The target was an ArnR1-like winged helix-turn-helix domain-containing protein from Chlamydiota.

Target sequence: MSHKAHTADERFIICAYQALEALNDKEAPLNFYQVGEKAGITHKGVKAICKLLIQANFIKKISDEEIYLTQNGEQLALRLLDE

Starting antibody Fv, with heavy (HC) and light (LC) chains each numbered sequentially: VH: EVQLVESGGGLVKPGGSLRLSCAASGFTFSDYSMHWVRQTPEKRLEWVATINPDGSEKYFPDSVKGRFTISRDNAKNSLYLQMNSLRAEDTAVYYCARQDNGDSNNNINGMSVWGQGTTVTVSS VL: DIVMTQTPLSLSVTPGQPASISCKSSQRSEFRLAELLLNWYLQKPGQSPQLLIYYLSDRLSGVPDRFSGSGSGTDFTLKISRVEAEDVGVYYCMQLHDYIYTFGGGTKVEIK

Predicted complex (target, then binder):
Amino acid sequence: MSHKAHTADERFIICAYQALEALNDKEAPLNFYQVGEKAGITHKGVKAICKLLIQANFIKKISDEEIYLTQNGEQLALRLLDE
Amino acid sequence: EVQLVESGGGLVKPGGSLRLSCAASGFTFSDYSMHWVRQTPEKRLEWVATINPDGSEKYFPDSVKGRFTISRDNAKNSLYLQMNSLRAEDTAVYYCARQDNGDSNNNINGMSVWGQGTTVTVSS
Amino acid sequence: DIVMTQTPLSLSVTPGQPASISCKSSQRSEFRLAELLLNWYLQKPGQSPQLLIYYLSDRLSGVPDRFSGSGSGTDFTLKISRVEAEDVGVYYCMQLHDYIYTFGGGTKVEIK
């Protein structure tokens, strides 16, 4: 058996997906600071991660604090959870 | 048919300025991030600018930051690159490229559509 | 400064034989997901670059399954299981690394 610890950026995507599961709404807006807190990420760290994830189209920015998880982001989260 | 057509290239002296244009057709231009990528005479590819769909976010490598400006006019389906303080090392073929971020039919992530390029020569 | 180094610089292949192209990043990203943000482009003679592989290993529609991408950390590979005449051109890797898009120097593939 082996498992890998997820890095902060990976944990963010996983936690975003899990937040949507809890809301039962895949298209719900999420507060990315709140997602970051669940993933154990500082507010400065979460801003850096979101900048990359937006460029990579794993999330889309709605406002200064809100994002959507994209279809690509959902597929990434599912892949990471299956590892 | 999806197309990107660059224009505005030419010969310019060091220290000069040039404005490149890219005309987009066959897709909803305002939905896509856009890039400028250049190819040097040595055939190296170098990314030079990115702009997001509404134009609110712009990214540049250090080599051109402060000298180049990227802009878009979504009403005219046009992308622009303003190049100032040009140097010999800016000599290249300049491509505009569309970032594909997927849609209902695919999950593509990459520079999936490229123009034919416009040549910029910076020489004394 | 991030550099993507490709080897070999050129490759001359008998049709039907395999080819392998290495792409190595000069430094690891602080973001593990940058390992997925590795694309491969092909520039055929006289043409603009075209996307082949995105997200490390996903083939663009119409790209034959003889092309495969892989890698992790700083080391990435494009393999062509059986090179054909239409595969001739220059192959470039590209990574989104710390908000910067960086292309490799290119690998020219030719037919013997």

All structures were computed, and every statement about binding rests on a predicted score for the interface rather than on a measurement.

## Variant 1: LC Phe31Val

LC phenylalanine 31, which lay against target Asp9, Ala48, Ile49 and Leu52, was mutated to valine. The variant was predicted to bind more weakly than its parent, the starting design. Valine still reached Asp9 and Leu52 but not Ala48 or Ile49, suggesting that it was too short to span this largely nonpolar patch. New salt bridges elsewhere did not compensate.

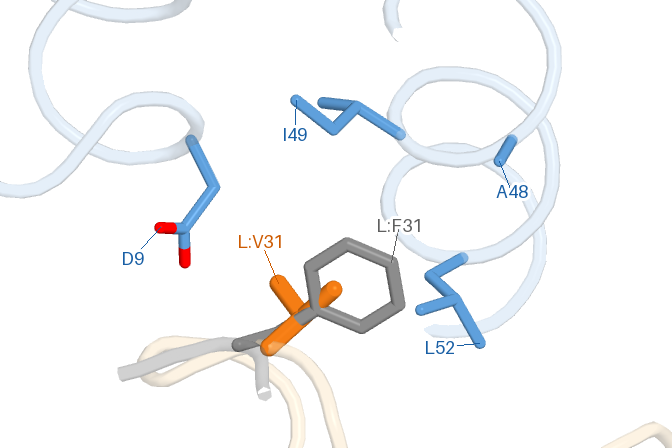
LC phenylalanine 31 (gray) to valine (orange), with target Asp9, Ala48, Ile49 and Leu52 (blue). Throughout, dashed lines are the polar contacts of just the one model drawn; the description keeps to bonds found in a majority of the models.

## Variant 2: LC Phe31Asn

On the same patch, LC phenylalanine 31 was changed to asparagine. This mutation was predicted to diminish binding sharply. No reliable pose emerged, but a small polar amide was probably a poorer cover for the nonpolar surface than even valine.

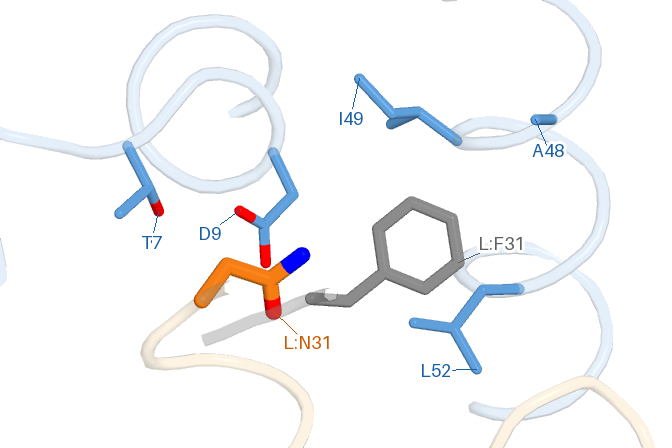
LC phenylalanine 31 to asparagine, overlaid on the parent's pose, with target Asp9, Ala48, Ile49 and Leu52.

## Variant 3: LC Leu37Trp

LC leucine 37, in contact with target Leu52, Ala56 and Phe58, was mutated to tryptophan. The result was far inferior by the score. The complex could not be modelled with confidence; the rigid indole may have been too large for the space that leucine occupied.

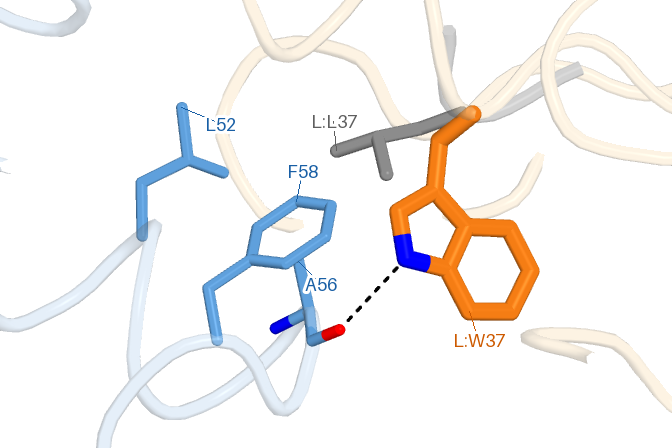
LC leucine 37 to tryptophan, with target Leu52, Ala56 and Phe58.

## Variant 4: LC Leu37Tyr

Mutating LC leucine 37 to tyrosine placed a smaller aromatic group at the same site. Predicted binding was weaker than the parent's. Tyrosine touched target Ala56 but lost Leu52 and Phe58, so a branched aliphatic side chain appeared to fit this surface better than either ring.

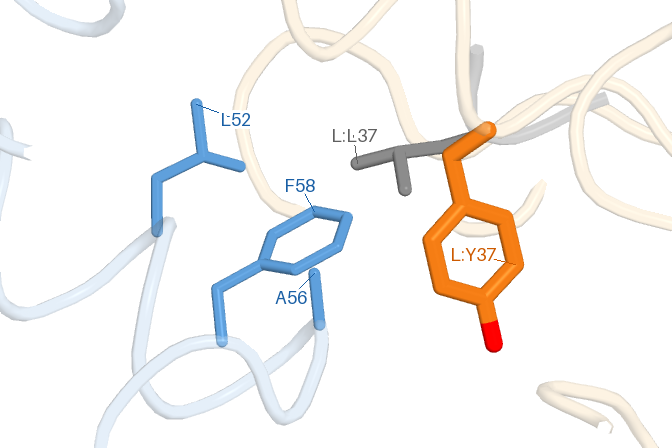
LC leucine 37 to tyrosine, with target Leu52, Ala56 and Phe58.

## Variant 5: LC Leu33Phe

LC leucine 33 was changed to phenylalanine. The leucine contacted target Asp9, Glu10 and Leu76 and made a backbone hydrogen bond to Asp9. The variant scored about level with the parent and was not retained. The ring kept the hydrogen bond and traded Glu10 for target Leu52, Leu53 and Phe58, while LC Leu37 lost Leu52. These gains and losses may have cancelled.

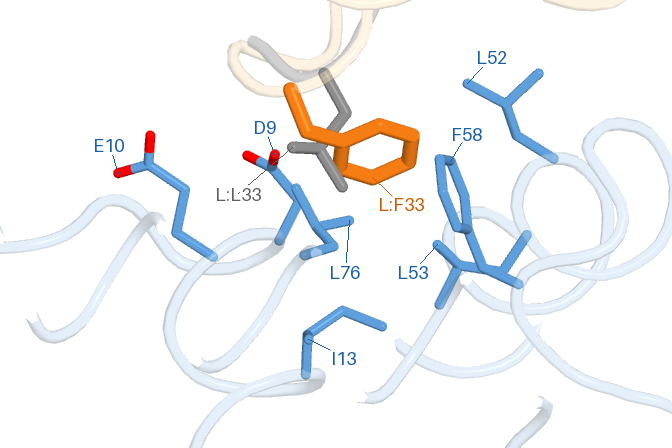
LC leucine 33 to phenylalanine, with target Asp9, Glu10, Leu52, Leu53, Phe58 and Leu76.

## Variant 6: LC Leu33Asn

LC leucine 33, beside target Asp9, Glu10 and Leu76, was next mutated to asparagine. The mutation was predicted to destabilize the complex severely, and it gave no dependable pose. Because the two residues are similar in size, the loss of hydrophobic character was the likely cause.

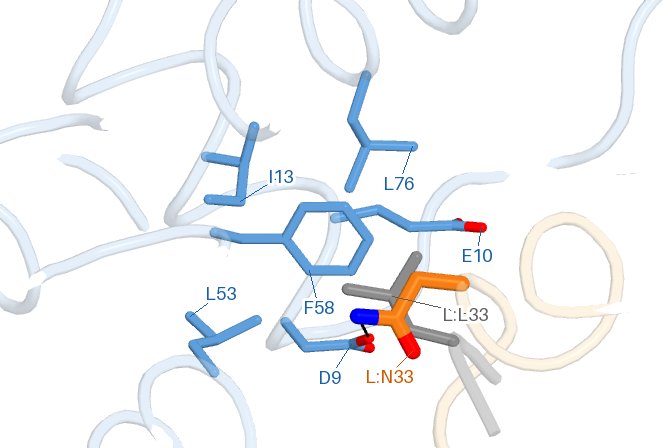
LC leucine 33 to asparagine, with target Asp9, Glu10, Ile13, Leu53, Phe58 and Leu76.

## Variant 7: LC Leu33Lys

Changing LC leucine 33 to lysine put a positive charge at a position that touched the acidic target residues Asp9 and Glu10. This variant was predicted to bind much more weakly, and its placement was uncertain. The position probably required nonpolar packing toward target Leu76, with nearby acids unable to repay the cost of burying a charge.

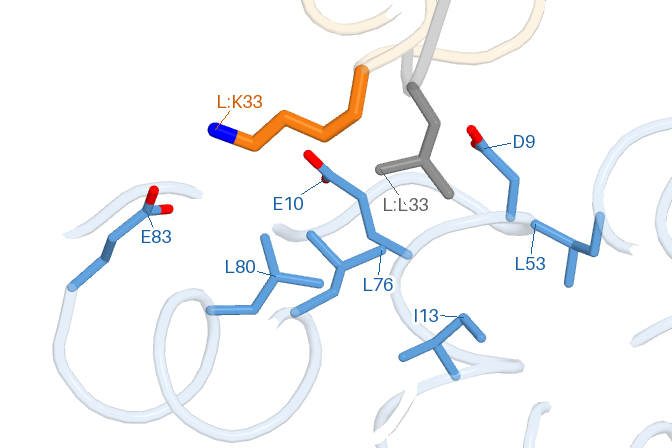
LC leucine 33 to lysine, overlaid on the parent's pose, with target Asp9, Glu10, Ile13, Leu76 and Glu83.

## Variant 8: LC Tyr99Glu

LC tyrosine 99 was mutated to glutamate. The tyrosine rested on target Lys51 and Leu52 and hydrogen-bonded to the Ala48 backbone. Predicted binding was essentially unchanged, and the parent was kept. Glutamate gave up Ala48 and Leu52 but formed a salt bridge with Lys51 and a backbone hydrogen bond to target Gln55. Amid other contact changes, charge pairing seemingly substituted for the ring's interactions.

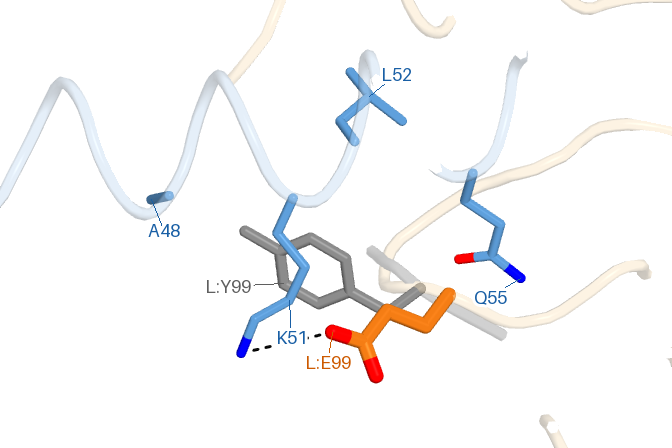
LC tyrosine 99 to glutamate, with target Ala48, Lys51, Leu52 and Gln55.

## Variant 9: HC Asn101Tyr

HC asparagine 101, which met target Asn57 through packing and a backbone hydrogen bond, was changed to tyrosine. The variant was neither superior nor inferior by the score and was set aside. Both interactions persisted, and the larger ring found no additional partner.

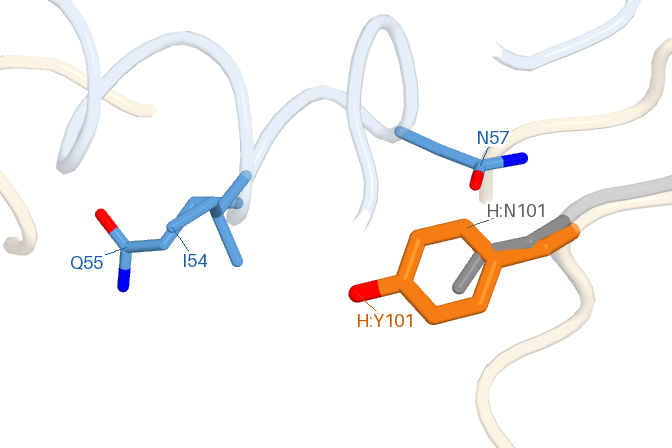
HC asparagine 101 to tyrosine, with target Ile54, Gln55 and Asn57.

## Variant 10: HC Asn101Thr

The same neighbor of target Asn57, HC asparagine 101, was mutated to threonine. Again the score hardly moved, leaving the starting design as the parent. Threonine preserved both interactions, consistent with a backbone contact that depended little on the side chain.

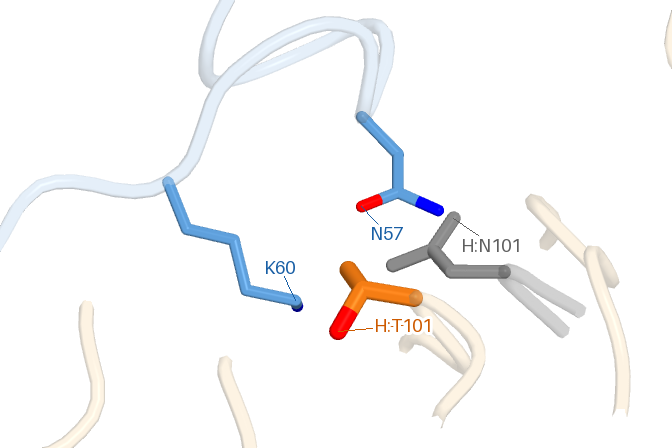
HC asparagine 101 to threonine, with target Asn57 and Lys60.

## Variant 11: HC Asn107Leu

HC asparagine 107, which only grazed target Gln71, Asn72 and Gln75, was changed to leucine. The mutation was predicted to boost binding, and this variant became the parent. Leucine settled against target Gln75 and Leu76, and the pose shifted. Target Arg79 gained a contact with LC Tyr55 and a salt bridge with LC Asp58, whereas HC Asn101 left Asn57. The benefit could have come from added nonpolar packing, the repositioning, or both.

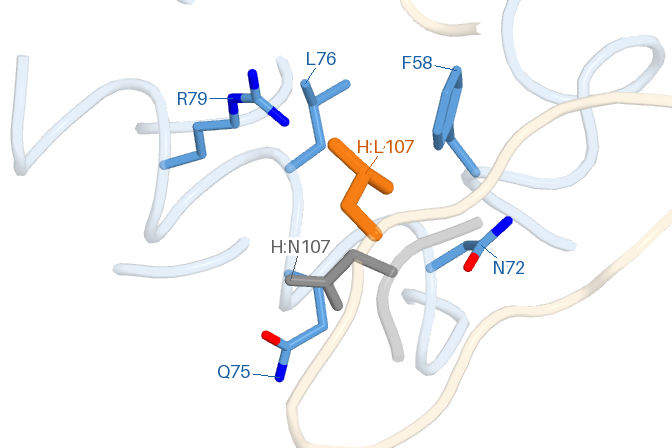
HC asparagine 107 to leucine, with the earlier binder overlaid on the new pose, beside target Asn72, Gln75, Leu76 and Arg79.

## Variant 12: LC Tyr55Trp

LC tyrosine 55, now lying against target Leu76 and Arg79, was mutated to tryptophan. The variant was predicted to bind about as tightly as the parent and was not carried forward. Tryptophan kept both contacts and added target Phe58, Asn72 and Gln75. The contacts did not explain why this broader footprint brought no advantage.

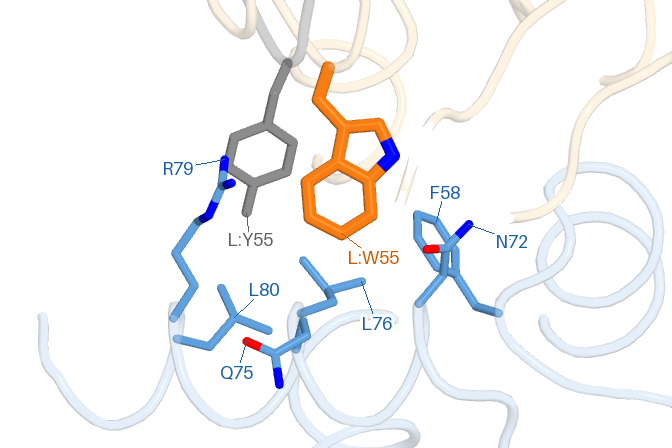
LC tyrosine 55 to tryptophan, with target Phe58, Asn72, Gln75, Leu76 and Arg79.

## Variant 13: LC Arg32Lys

LC arginine 32 was changed to lysine. The arginine contacted target Thr7 and Glu10 and made a backbone hydrogen bond to Asp9. Predicted to bind more tightly, this variant became the new parent. Lysine kept those interactions and lay near the like-charged target Lys4, so its own contacts did not account for the gain. Adjustments elsewhere may have contributed: HC Asn101, HC Leu107 and LC Leu37 picked up target Asn57, Asn72 and Leu52, respectively.

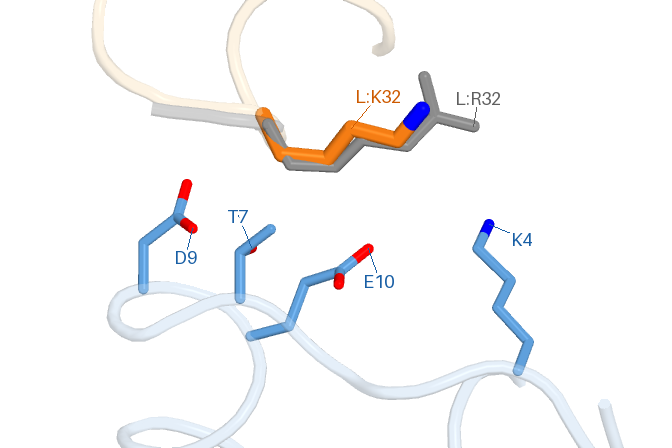
LC arginine 32 to lysine, with target Lys4, Thr7, Asp9 and Glu10.

## Variant 14: LC Leu96Ile

LC leucine 96, which touched target Leu52, Gln55 and Ala56, was mutated to isoleucine. The mutation was predicted to stabilize the complex and was carried forward. Isoleucine itself retained only Gln55, but LC Ala34 now met Leu52, and LC Leu36 met target Phe58 and Leu76. LC Leu37 released Leu52 and Phe58, and LC Tyr99 lost its bond to target Ala48. The altered branching may have acted indirectly, letting the first LC loop repack on the hydrophobic surface.

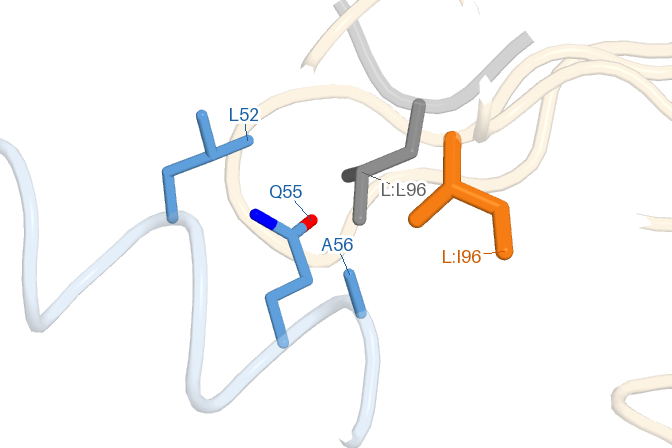
LC leucine 96 to isoleucine, with target Leu52, Gln55 and Ala56.

## Variant 15: LC Tyr99Phe

LC tyrosine 99 was changed to phenylalanine. In this parent it lay on target Lys51 and Gln55, with a backbone hydrogen bond to the latter. The two designs were comparable by the score, so tyrosine stayed. All of these contacts survived, suggesting that the hydroxyl was dispensable.

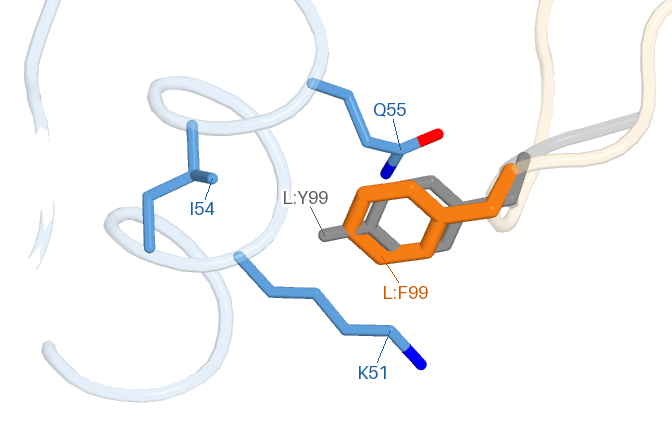
LC tyrosine 99 to phenylalanine, with target Lys51, Ile54 and Gln55.

## Variant 16: HC Leu107Asn

HC leucine 107, by now packed against target Gln71, Asn72 and Gln75, was returned to asparagine. Little change in binding was predicted, and leucine was retained. Asparagine replaced the packing with a backbone hydrogen bond to Asn72. Leucine's earlier advantage thus seemed to depend on context, perhaps fading once the LC mutations were present.

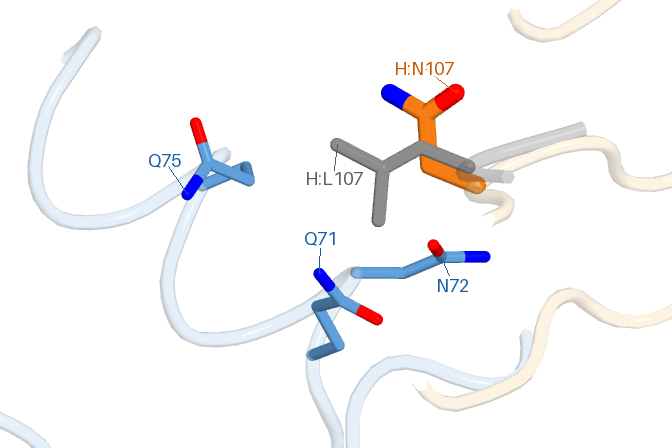
HC leucine 107 to asparagine, with target Gln71, Asn72 and Gln75.

## Overall outcome

The best design was variant 14, which combined HC asparagine 107 to leucine, LC arginine 32 to lysine and LC leucine 96 to isoleucine. It was far superior to the starting design by the score, and its interface was modelled with confidence.

Its sequence: VH: EVQLVESGGGLVKPGGSLRLSCAASGFTFSDYSMHWVRQTPEKRLEWVATINPDGSEKYFPDSVKGRFTISRDNAKNSLYLQMNSLRAEDTAVYYCARQDNGDSNNLINGMSVWGQGTTVTVSS VL: DIVMTQTPLSLSVTPGQPASISCKSSQRSEFKLAELLLNWYLQKPGQSPQLLIYYLSDRLSGVPDRFSGSGSGTDFTLKISRVEAEDVGVYYCMQIHDYIYTFGGGTKVEIK

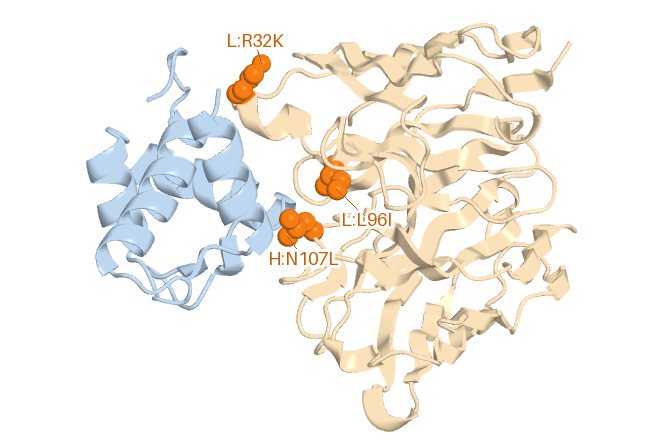
The whole final complex, with the target in pale blue, the binder in pale orange and the mutated HC Leu107, LC Lys32 and LC Ile96 as orange spheres.

## What the predictions favored

The predictions favored a hydrophobic first LC loop covering target Ala48, Ile49, Leu52, Ala56, Phe58 and Leu76. This meant phenylalanine at LC 31, leucine or phenylalanine at LC 33 and leucine at LC 37, supported by LC Ala34 and Leu36 and by backbone hydrogen bonds to target Asp9. Lysine at LC 32 and isoleucine at LC 96 were preferred, probably through indirect effects, while leucine at HC 107 helped in only one of two backgrounds.

Polar contacts surrounded this core in the best model, including salt bridges from LC Asp58 to target Arg79 and from LC Asp98 to target Lys51, although neither was tested by mutation. LC 55 accepted either tyrosine or tryptophan, and LC 99 and HC 101 tolerated varied side chains without gain. The predictions argued against a smaller residue at LC 31, bulky aromatics at LC 37 and, strongly, a polar residue at LC 31 or a polar or charged one at LC 33.